# Side-chain swaps in a minibinder against a bacterial cupin

The starting design is a 79-residue minibinder whose second strand pairs, backbone to backbone, with an exposed strand of its target, a bacterial cupin.

Target sequence: MGGSPRRADSEAVNTSRLLFPAGVRSNWHTHTWGQLLMVEEGEGRHQVRGGPVVAKGPGEPWFTAEGVEHWHGAAPDEDALQLTIYEGSVEWLEPVQDEEYLVTPQR

Starting binder sequence: QLRVQIQIFVDGDEMGIAQVEASDDLEEARDEAIEAARELLERFLRYTGLDADSADVNILIFDANGRKVETFETTVERQ

Predicted structure:
């Protein structure tokens, strides 16, 4: 994967470092390219629609494929700074309910 | 209650995200969302140490059934 934050002028890749406060998560969404993610600081979690909630610590990257519905965010009790890398568009879906989010995650 | 997603952009880069529950009254929910965005900007700037006076925000509002009620963009300023 060729995502480097310092190569802004040579590629059409979106690279962001998103702060998620503790307890905060995105809505369900999709990316046309997919999305590469990694927690840089703190503790995060994510879920693919129909799958388990998975916890991620620093330096544990994951990829969500093109068109797969998912969400990601912080742990309930700790902020997460997440590096995100994607191309193309995002389609935002519904909010993630507490009962989906507050489960015991898998590792 | 209405459910709100807030995205903060500084110089075109998405820098933070938050969610809030807001009043069933859409006009009140818009005001609540904008105030939450201002608070998020202040938190983000403290966390990063960046020096910015304002940010663009994207706000998505959903009802209790998960249906999108409104989306809009605005600008918020520090303090």
């Amino acid at each position: 994967m060729g995502g480097s934050p310092r190569r802004a002028d040579s590629e059409a890749v979106n690279t962001s470092r998103l702060l998620f406060p503790a307890g905060v998560r995105s809505n369900w969404h999709t990316h046309t390219w997919g999305q590469l993610l990694m927690v840089e600081e703190g503790e995060g979690r994510h879920q693919v629609r129909g799958g388990p909630v998975v916890a991620k610590g620093p330096g544990e990257p994951w990829f969500t494929a093109e068109g797969v519905e998912h969400w990601h965010g912080a742990a309930p009790d700790e902020d997460a700074l997440q590096l995100t890398i994607y191309e193309g568009s995002v389609e935002w879906l519904e909010p993630v309910q507490d009962e989906e989010y507050l489960v015991t995650p898998q590792r | 209650q209405l459910r709100v997603q807030i995205q903060i952009f500084v110089d075109g880069d998405e820098m933070g995200i938050a969610q809030v529950e807001a009043s069933d009254d859409l006009e009140e929910a818009r005001d609540e969302a904008i105030e939450a965005a201002r608070e998020l900007l202040e938190r983000f700037l403290r966390y990063t140490g960046l020096d910015a006076d304002s940010a663009d925000v994207n706000i998505l509002i959903f009802d209790a059934n998960g249906r999108k009620v409104e989306t809009f963009e605005t600008t918020v300023e520090r303090q």

Binder M15 and I17 make this pairing with target L19. Binder strands 1 and 3 meet the target around N27 and W92 to P95, while a helix lies against target L19 and P21. All structures and outcomes here are computed, and none has been measured. Each round changes the baseline, the best design so far, and is compared with it.

## Round 1: L60→I and F62→E

On binder strand 3, L60 rests against target W92, and F62 covers target L93, E94 and P95. The modelled interface deteriorates sharply, and no reliable pose emerges. Putting a carboxylate near target E94 may be costly, but the altered branching at position 60 could also contribute.

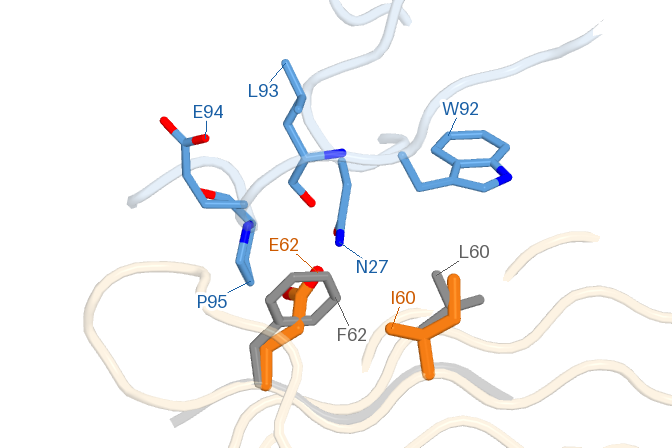
L60→I and F62→E, overlaid on the earlier pose near target W92 to P95, with old side chains gray, new ones orange and target residues blue. Throughout, dashed lines are the polar contacts of just the one model drawn; the text follows the consensus of the predictions, so the two can differ.

## Round 2: F62→W

This swap enlarges the binder ring that lies over target L93 to P95. Predicted binding is improved, and the variant becomes the baseline. W62 keeps those contacts and also reaches target W92, so the broader ring may help by covering more surface.

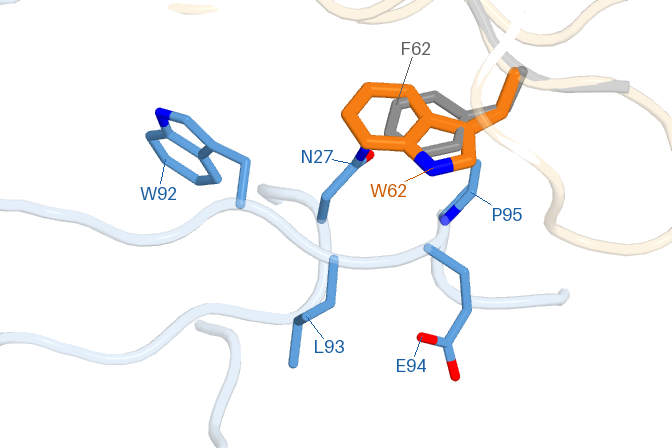
F62→W beside target N27 and W92 to P95.

## Round 3: Q5→E

Binder Q5, on strand 1, lies against target N27 and W92 and hydrogen-bonds to the N27 backbone. The variant ranks far lower and has no dependable placement. Glutamate has almost the same shape as glutamine, which suggests that the problem is a negative charge tucked against the target's tryptophan.

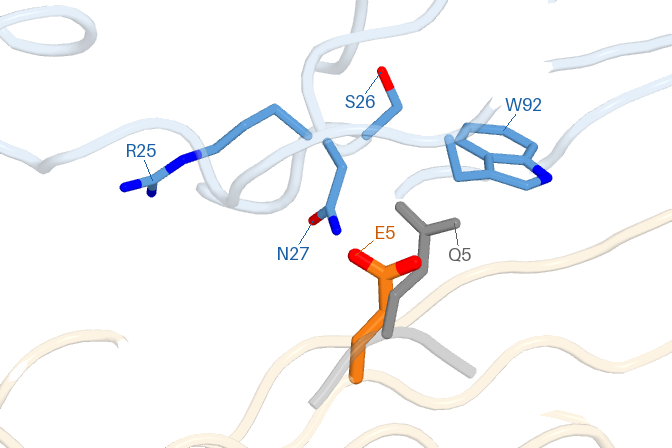
Q5→E near target S26, N27 and W92.

## Round 4: Q5→W, F9→I and E14→G

Binder Q5 sits between target N27 and W92, F9 has no consistent target contact, and E14 touches target L18. This combination is predicted to bind much worse. Without a trustworthy pose, crowding at position 5 cannot be separated from effects of the other swaps on the binder's sheet.

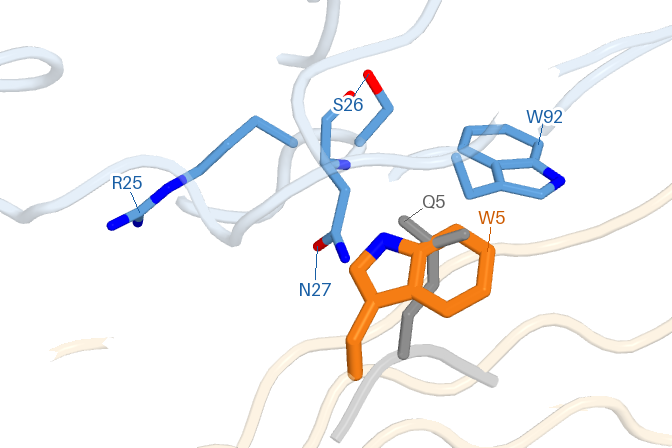
Q5→W near target R25 to N27 and W92.

## Round 5: G16→R

Binder G16, in the pairing strand, only grazes target L18 and L19. With arginine, predicted binding is greatly reduced. R16 contacts target L18, but binder M15 and I17 lose their backbone bonds to L19, and binder R3 loses its bond to the target V96 backbone. A long, charged group among these leucines probably disturbs the pairing.

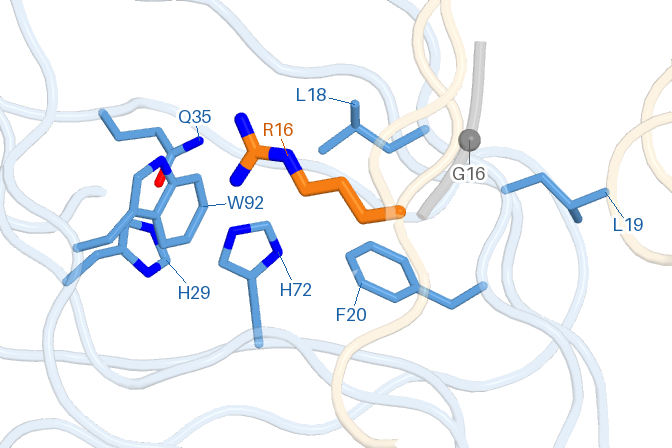
G16→R with target L18, L19 and F20.

## Round 6: W62→N

Binder W62 spans target W92 to P95, and asparagine is much smaller. The variant ranks about level, so tryptophan stays. N62 retains only the P95 contact but hydrogen-bonds to target N27. That bond may offset the lost packing, and a large ring appears to be optional here.

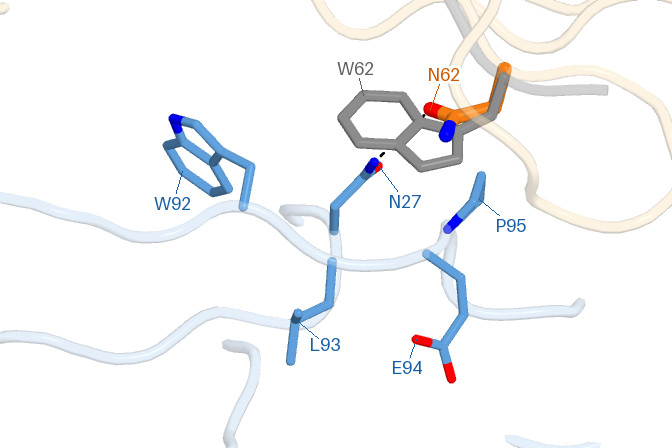
W62→N between target N27 and the W92 to P95 stretch.

## Round 7: G12→N and Q19→T

Binder G12 is a loop residue with no regular target contact. Binder Q19 lies along target V24 and R25 and hydrogen-bonds to the G23 backbone. The pair gives a much poorer predicted binder. T19 bonds to the target R25 backbone but loses glutamine's packing, while N12 just brushes target R7. The shorter reach at position 19 is the likelier cause, though neither swap is tested alone.

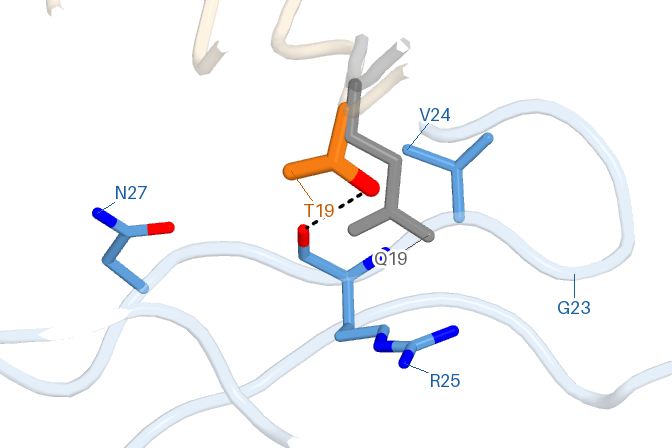
Q19→T beside target G23, V24 and R25.

## Round 8: R3→Q and G12→N

Binder R3 touches target P95 and bonds to the V96 backbone, but sits near the like charge of target R25. Binder G12 makes no lasting contact. Predicted binding is essentially unchanged, and the baseline stands. Q3 keeps the P95 contact and bonds to target Q97, perhaps an even trade. N12 stays clear of the target, and its tolerance here points further to Q19→T in round 7.

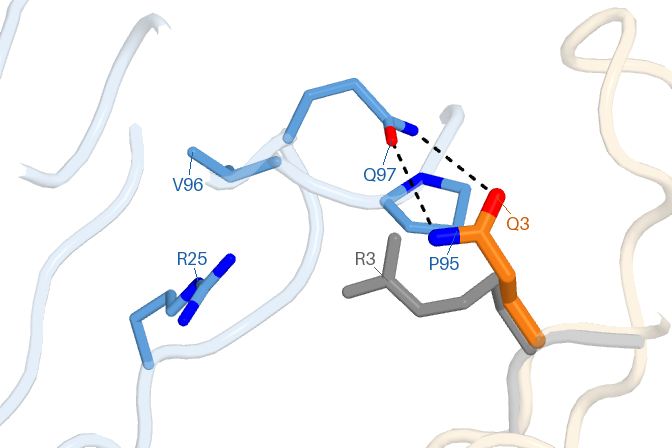
R3→Q near target R25 and P95 to Q97.

## Round 9: I17→W

Binder I17 pairs with the target L19 backbone and sets its side chain against target F20. The modelled interface deteriorates markedly. W17 keeps both contacts and adds target S26 and W92, but binder Q5 and W62 lose touch with W92, and Q5 loses its bond to N27. The bulky ring seems to gain its contacts by displacing its neighbours.

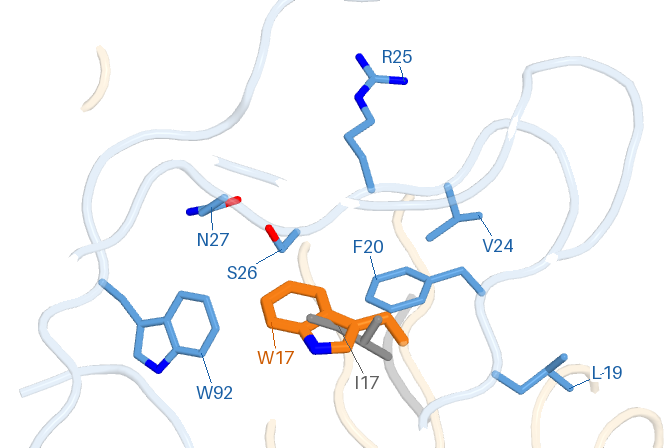
I17→W among target F20, S26 and W92.

## Round 10: R3→G

This swap removes the binder side chain that meets target P95 and V96, along with its charge near target R25. The variant ranks lower. G3 hardly reaches P95 and makes no bond to V96. Since glutamine is tolerated, the loss probably reflects missing contacts or a floppier strand more than the missing charge.

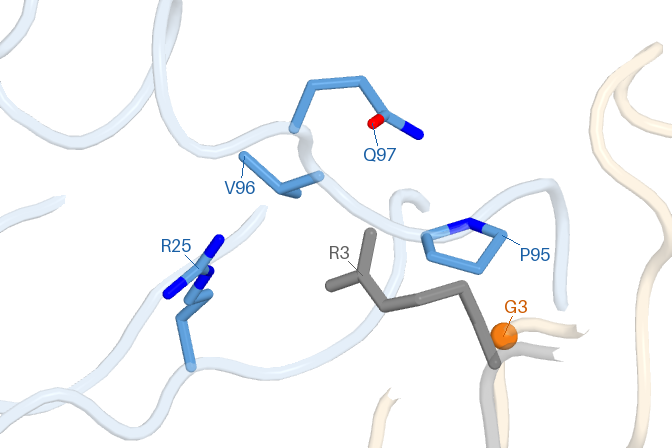
R3→G near target R25, P95 and V96.

## Round 11: Q5→M, G12→N and M15→G

Binder Q5 contacts target N27 and W92, G12 lies away from the interface, and M15 bonds to target L19 through its backbone. The result is a better predicted binder, and all three swaps enter the baseline.

M5 gives up the hydrogen bond but fits against target S26, N27 and W92, while N12 remains out of contact. The strand pairing lengthens, with binder G15 and D13 both bonding to the target R17 backbone. Binder E14 leaves target L18 for a salt bridge with R17. Both the flexible, nonpolar methionine and the longer pairing may help, but the credit cannot be divided.

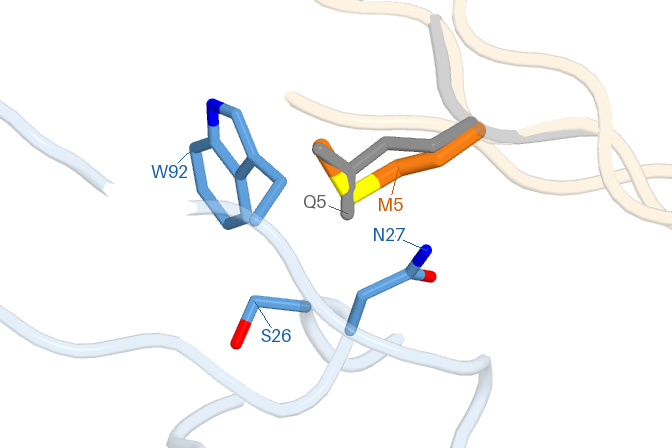
Q5→M against target S26, N27 and W92.

## Round 12: G15→S, F44→L and Y47→F

Binder G15 pairs with target R17 and L19. On the helix, binder F44 and Y47 touch target L19, and Y47 also contacts L81 and hydrogen-bonds to E41. Predicted binding holds about steady, so nothing is carried forward. L44 and F47 preserve the nonpolar contacts, although the E41 bond disappears. Binder S15 pairs only with L19, and the D13 and E14 links to target R17 are lost. Those links may therefore be dispensable, or their loss may be offset by the other changes.

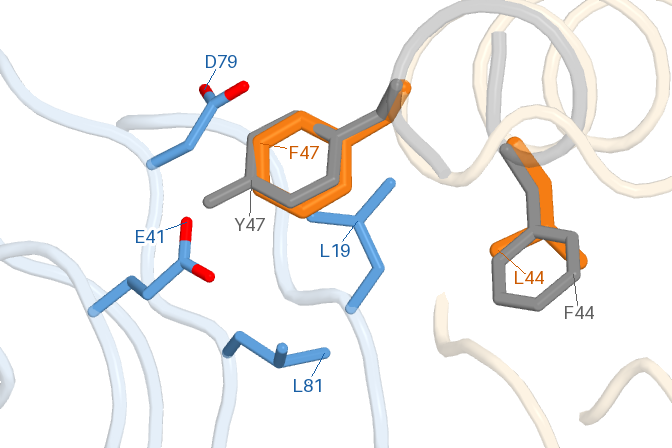
F44→L and Y47→F near target L19, E41 and L81.

## Round 13: E14→M, I17→E and Q19→M

All three positions lie on binder strand 2. E14 forms a salt bridge with target R17, I17 touches target F20 and V24, and Q19 bonds to the target G23 and R25 backbones. This variant is predicted to bind worse. M14 finds target L18 and Y86, and M19 retains its packing, but the salt bridge, glutamine's hydrogen bonds and the backbone pairing with R17 all go. E17 also puts a charge against target F20. Any of these could contribute.

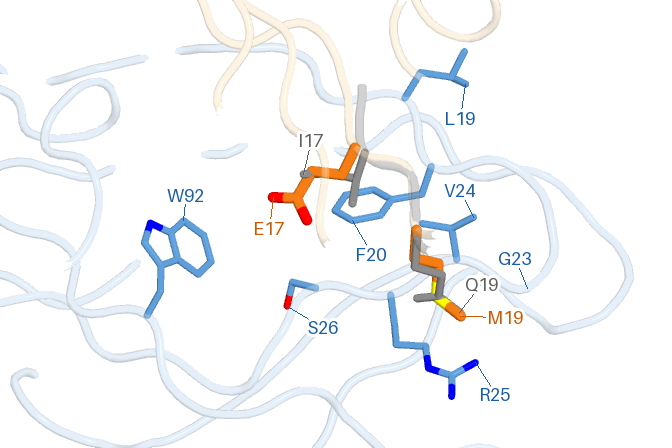
I17→E and Q19→M near target F20 and G23 to S26.

## Round 14: I17→M

Binder I17, paired with target L19 and nestled against F20 and V24, changes alone. The ranking scarcely moves, and isoleucine remains. M17 reproduces all these contacts, suggesting that the site accepts medium-sized nonpolar side chains with or without a branch.

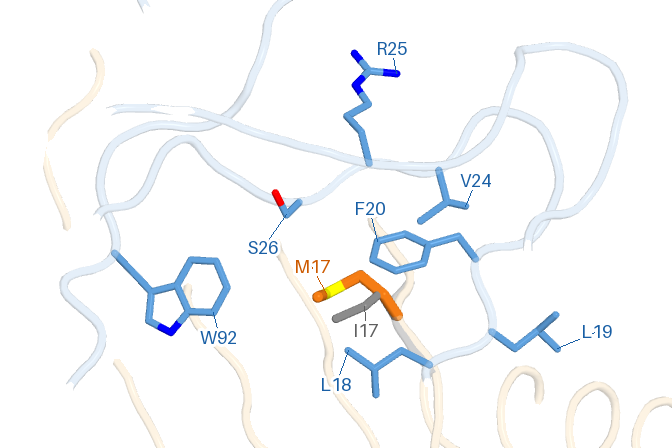
I17→M beside target L19, F20 and V24.

## Round 15: R3→S, M5→W and I17→F

Binder R3 contacts target P95 to Q97, M5 lies against target S26, N27 and W92, and I17 meets target F20 and V24. Predicted binding is severely reduced, with no credible pose to inspect. Two added rings may overfill the space near target W92, and serine shortens the reach at position 3, but the individual effects are unknown.

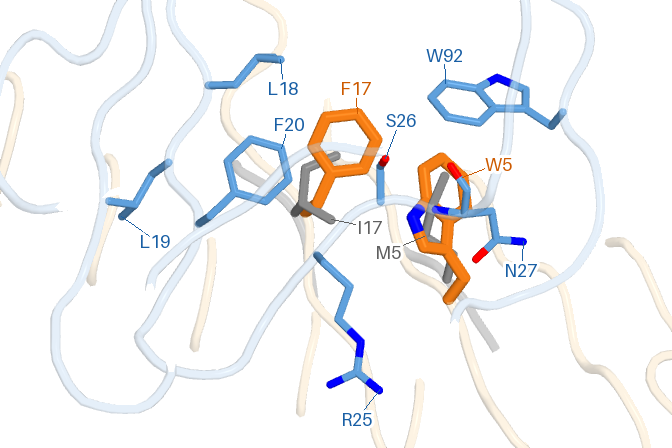
M5→W and I17→F around target F20, S26, N27 and W92.

## Round 16: G16→M and G66→N

Binder G16 makes only glancing contact with target L18 and L19, as does the binder's loop residue G66 with target E94. The modelled interface improves, and both swaps join the baseline.

M16 settles against target L19 and P21, while N66 touches target E94 and hydrogen-bonds to Q97. Binder F9 gains contact with target L18, although the backbone bonds to target V96 and G23 are lost. Either swap could drive the gain. The contrast with arginine suggests that position 16 has room for a long side chain if it is nonpolar.

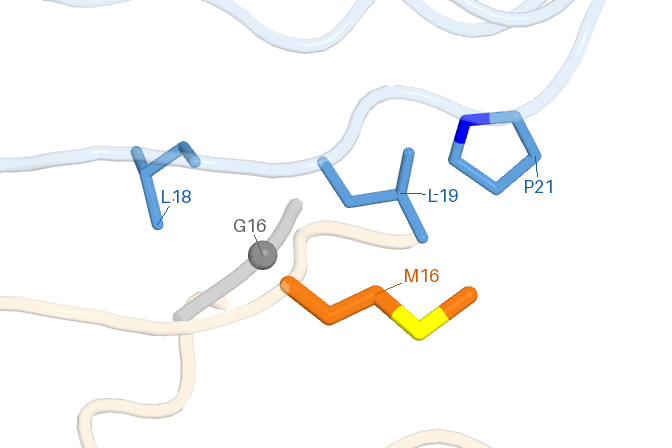
G16→M next to target L18, L19 and P21.

## Round 17: M5→W and D13→E

Binder M5 contacts target S26, N27 and W92, and D13 pairs with the target R17 backbone. The variant ranks far below the baseline. E13 keeps the pairing, and W5 keeps methionine's contacts while adding a bond to the target R25 backbone. Binder Q7, however, loses target W92. The contacts do not fully explain so large a drop, but every variant carrying W5 fares badly, making its bulk the main suspect.

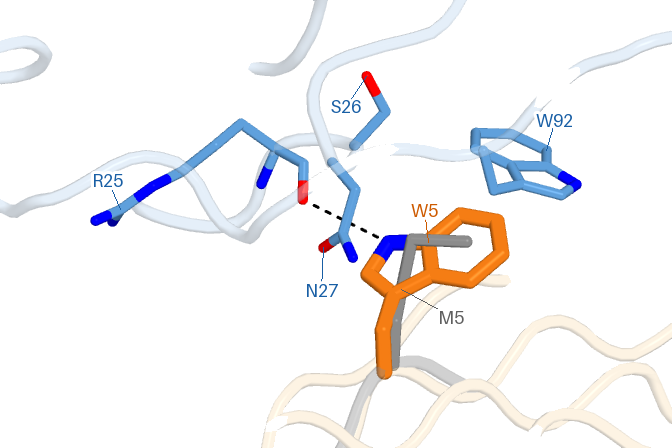
M5→W among target R25 to N27 and W92.

## Round 18: N58→P

Binder N58, on strand 3, only skims target W92. With proline, predicted binding is about the same, and the baseline is kept. P58 has no persistent target contact, and binder Q7 loses W92 here too. That Q7 contact seems to matter little by itself, so its loss is unlikely to explain round 17.

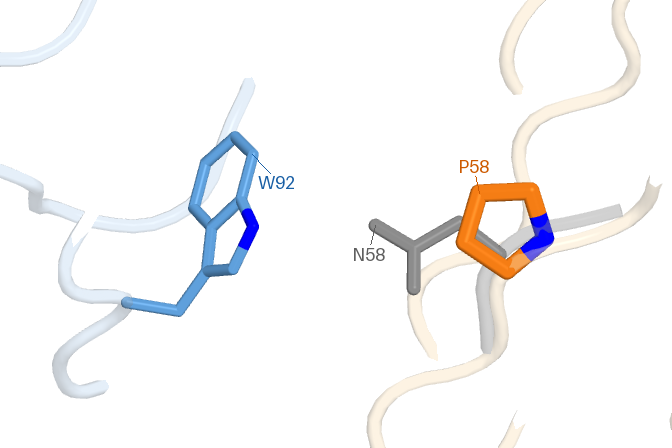
N58→P near target W92.

## The resulting design

The best design comes from round 16 and carries Q5→M, G12→N, M15→G, G16→M, F62→W and G66→N. It ranks far above the start, with a confidently modelled interface.

Final binder sequence: QLRVMIQIFVDNDEGMIAQVEASDDLEEARDEAIEAARELLERFLRYTGLDADSADVNILIWDANNRKVETFETTVERQ

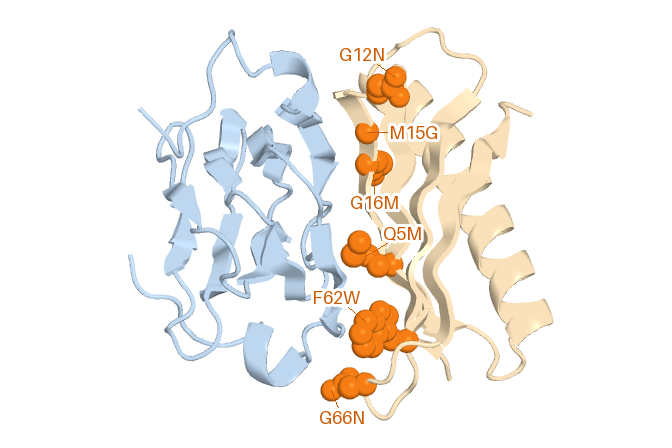
The final complex, with the target pale blue, the binder pale orange and the side chains that differ from the start shown as orange spheres.

## What this target wants from a binder

The predictions favor a binder strand that pairs with the backbone of target R17 and L19, here through binder positions 13, 15 and 17. Along it, they favor medium-sized nonpolar side chains: methionine at 16 against target L19 and P21, and isoleucine or methionine at 17 against target F20. Glutamine at binder 19 supplies reach and hydrogen bonding along target V24 and R25.

Around target W92, the preferred arrangement has a slender, uncharged side chain such as methionine at binder 5, with leucine retained at 60. Binder 62 accepts either tryptophan for packing or asparagine for a hydrogen bond. Near target P95 and Q97, arginine or glutamine suits binder 3, and asparagine fits at 66, though it is tested only alongside M16.

The clearest swaps to avoid, each unfavorable alone in the predictions, are glutamate at binder 5, arginine at 16, tryptophan at 17 and glycine at 3. Tryptophan at 5, threonine at 19 and glutamate at 62 are suspect from combined swaps. Added contacts appear most useful when they leave the strand pairing with target L19 and the neighbouring side chains in place.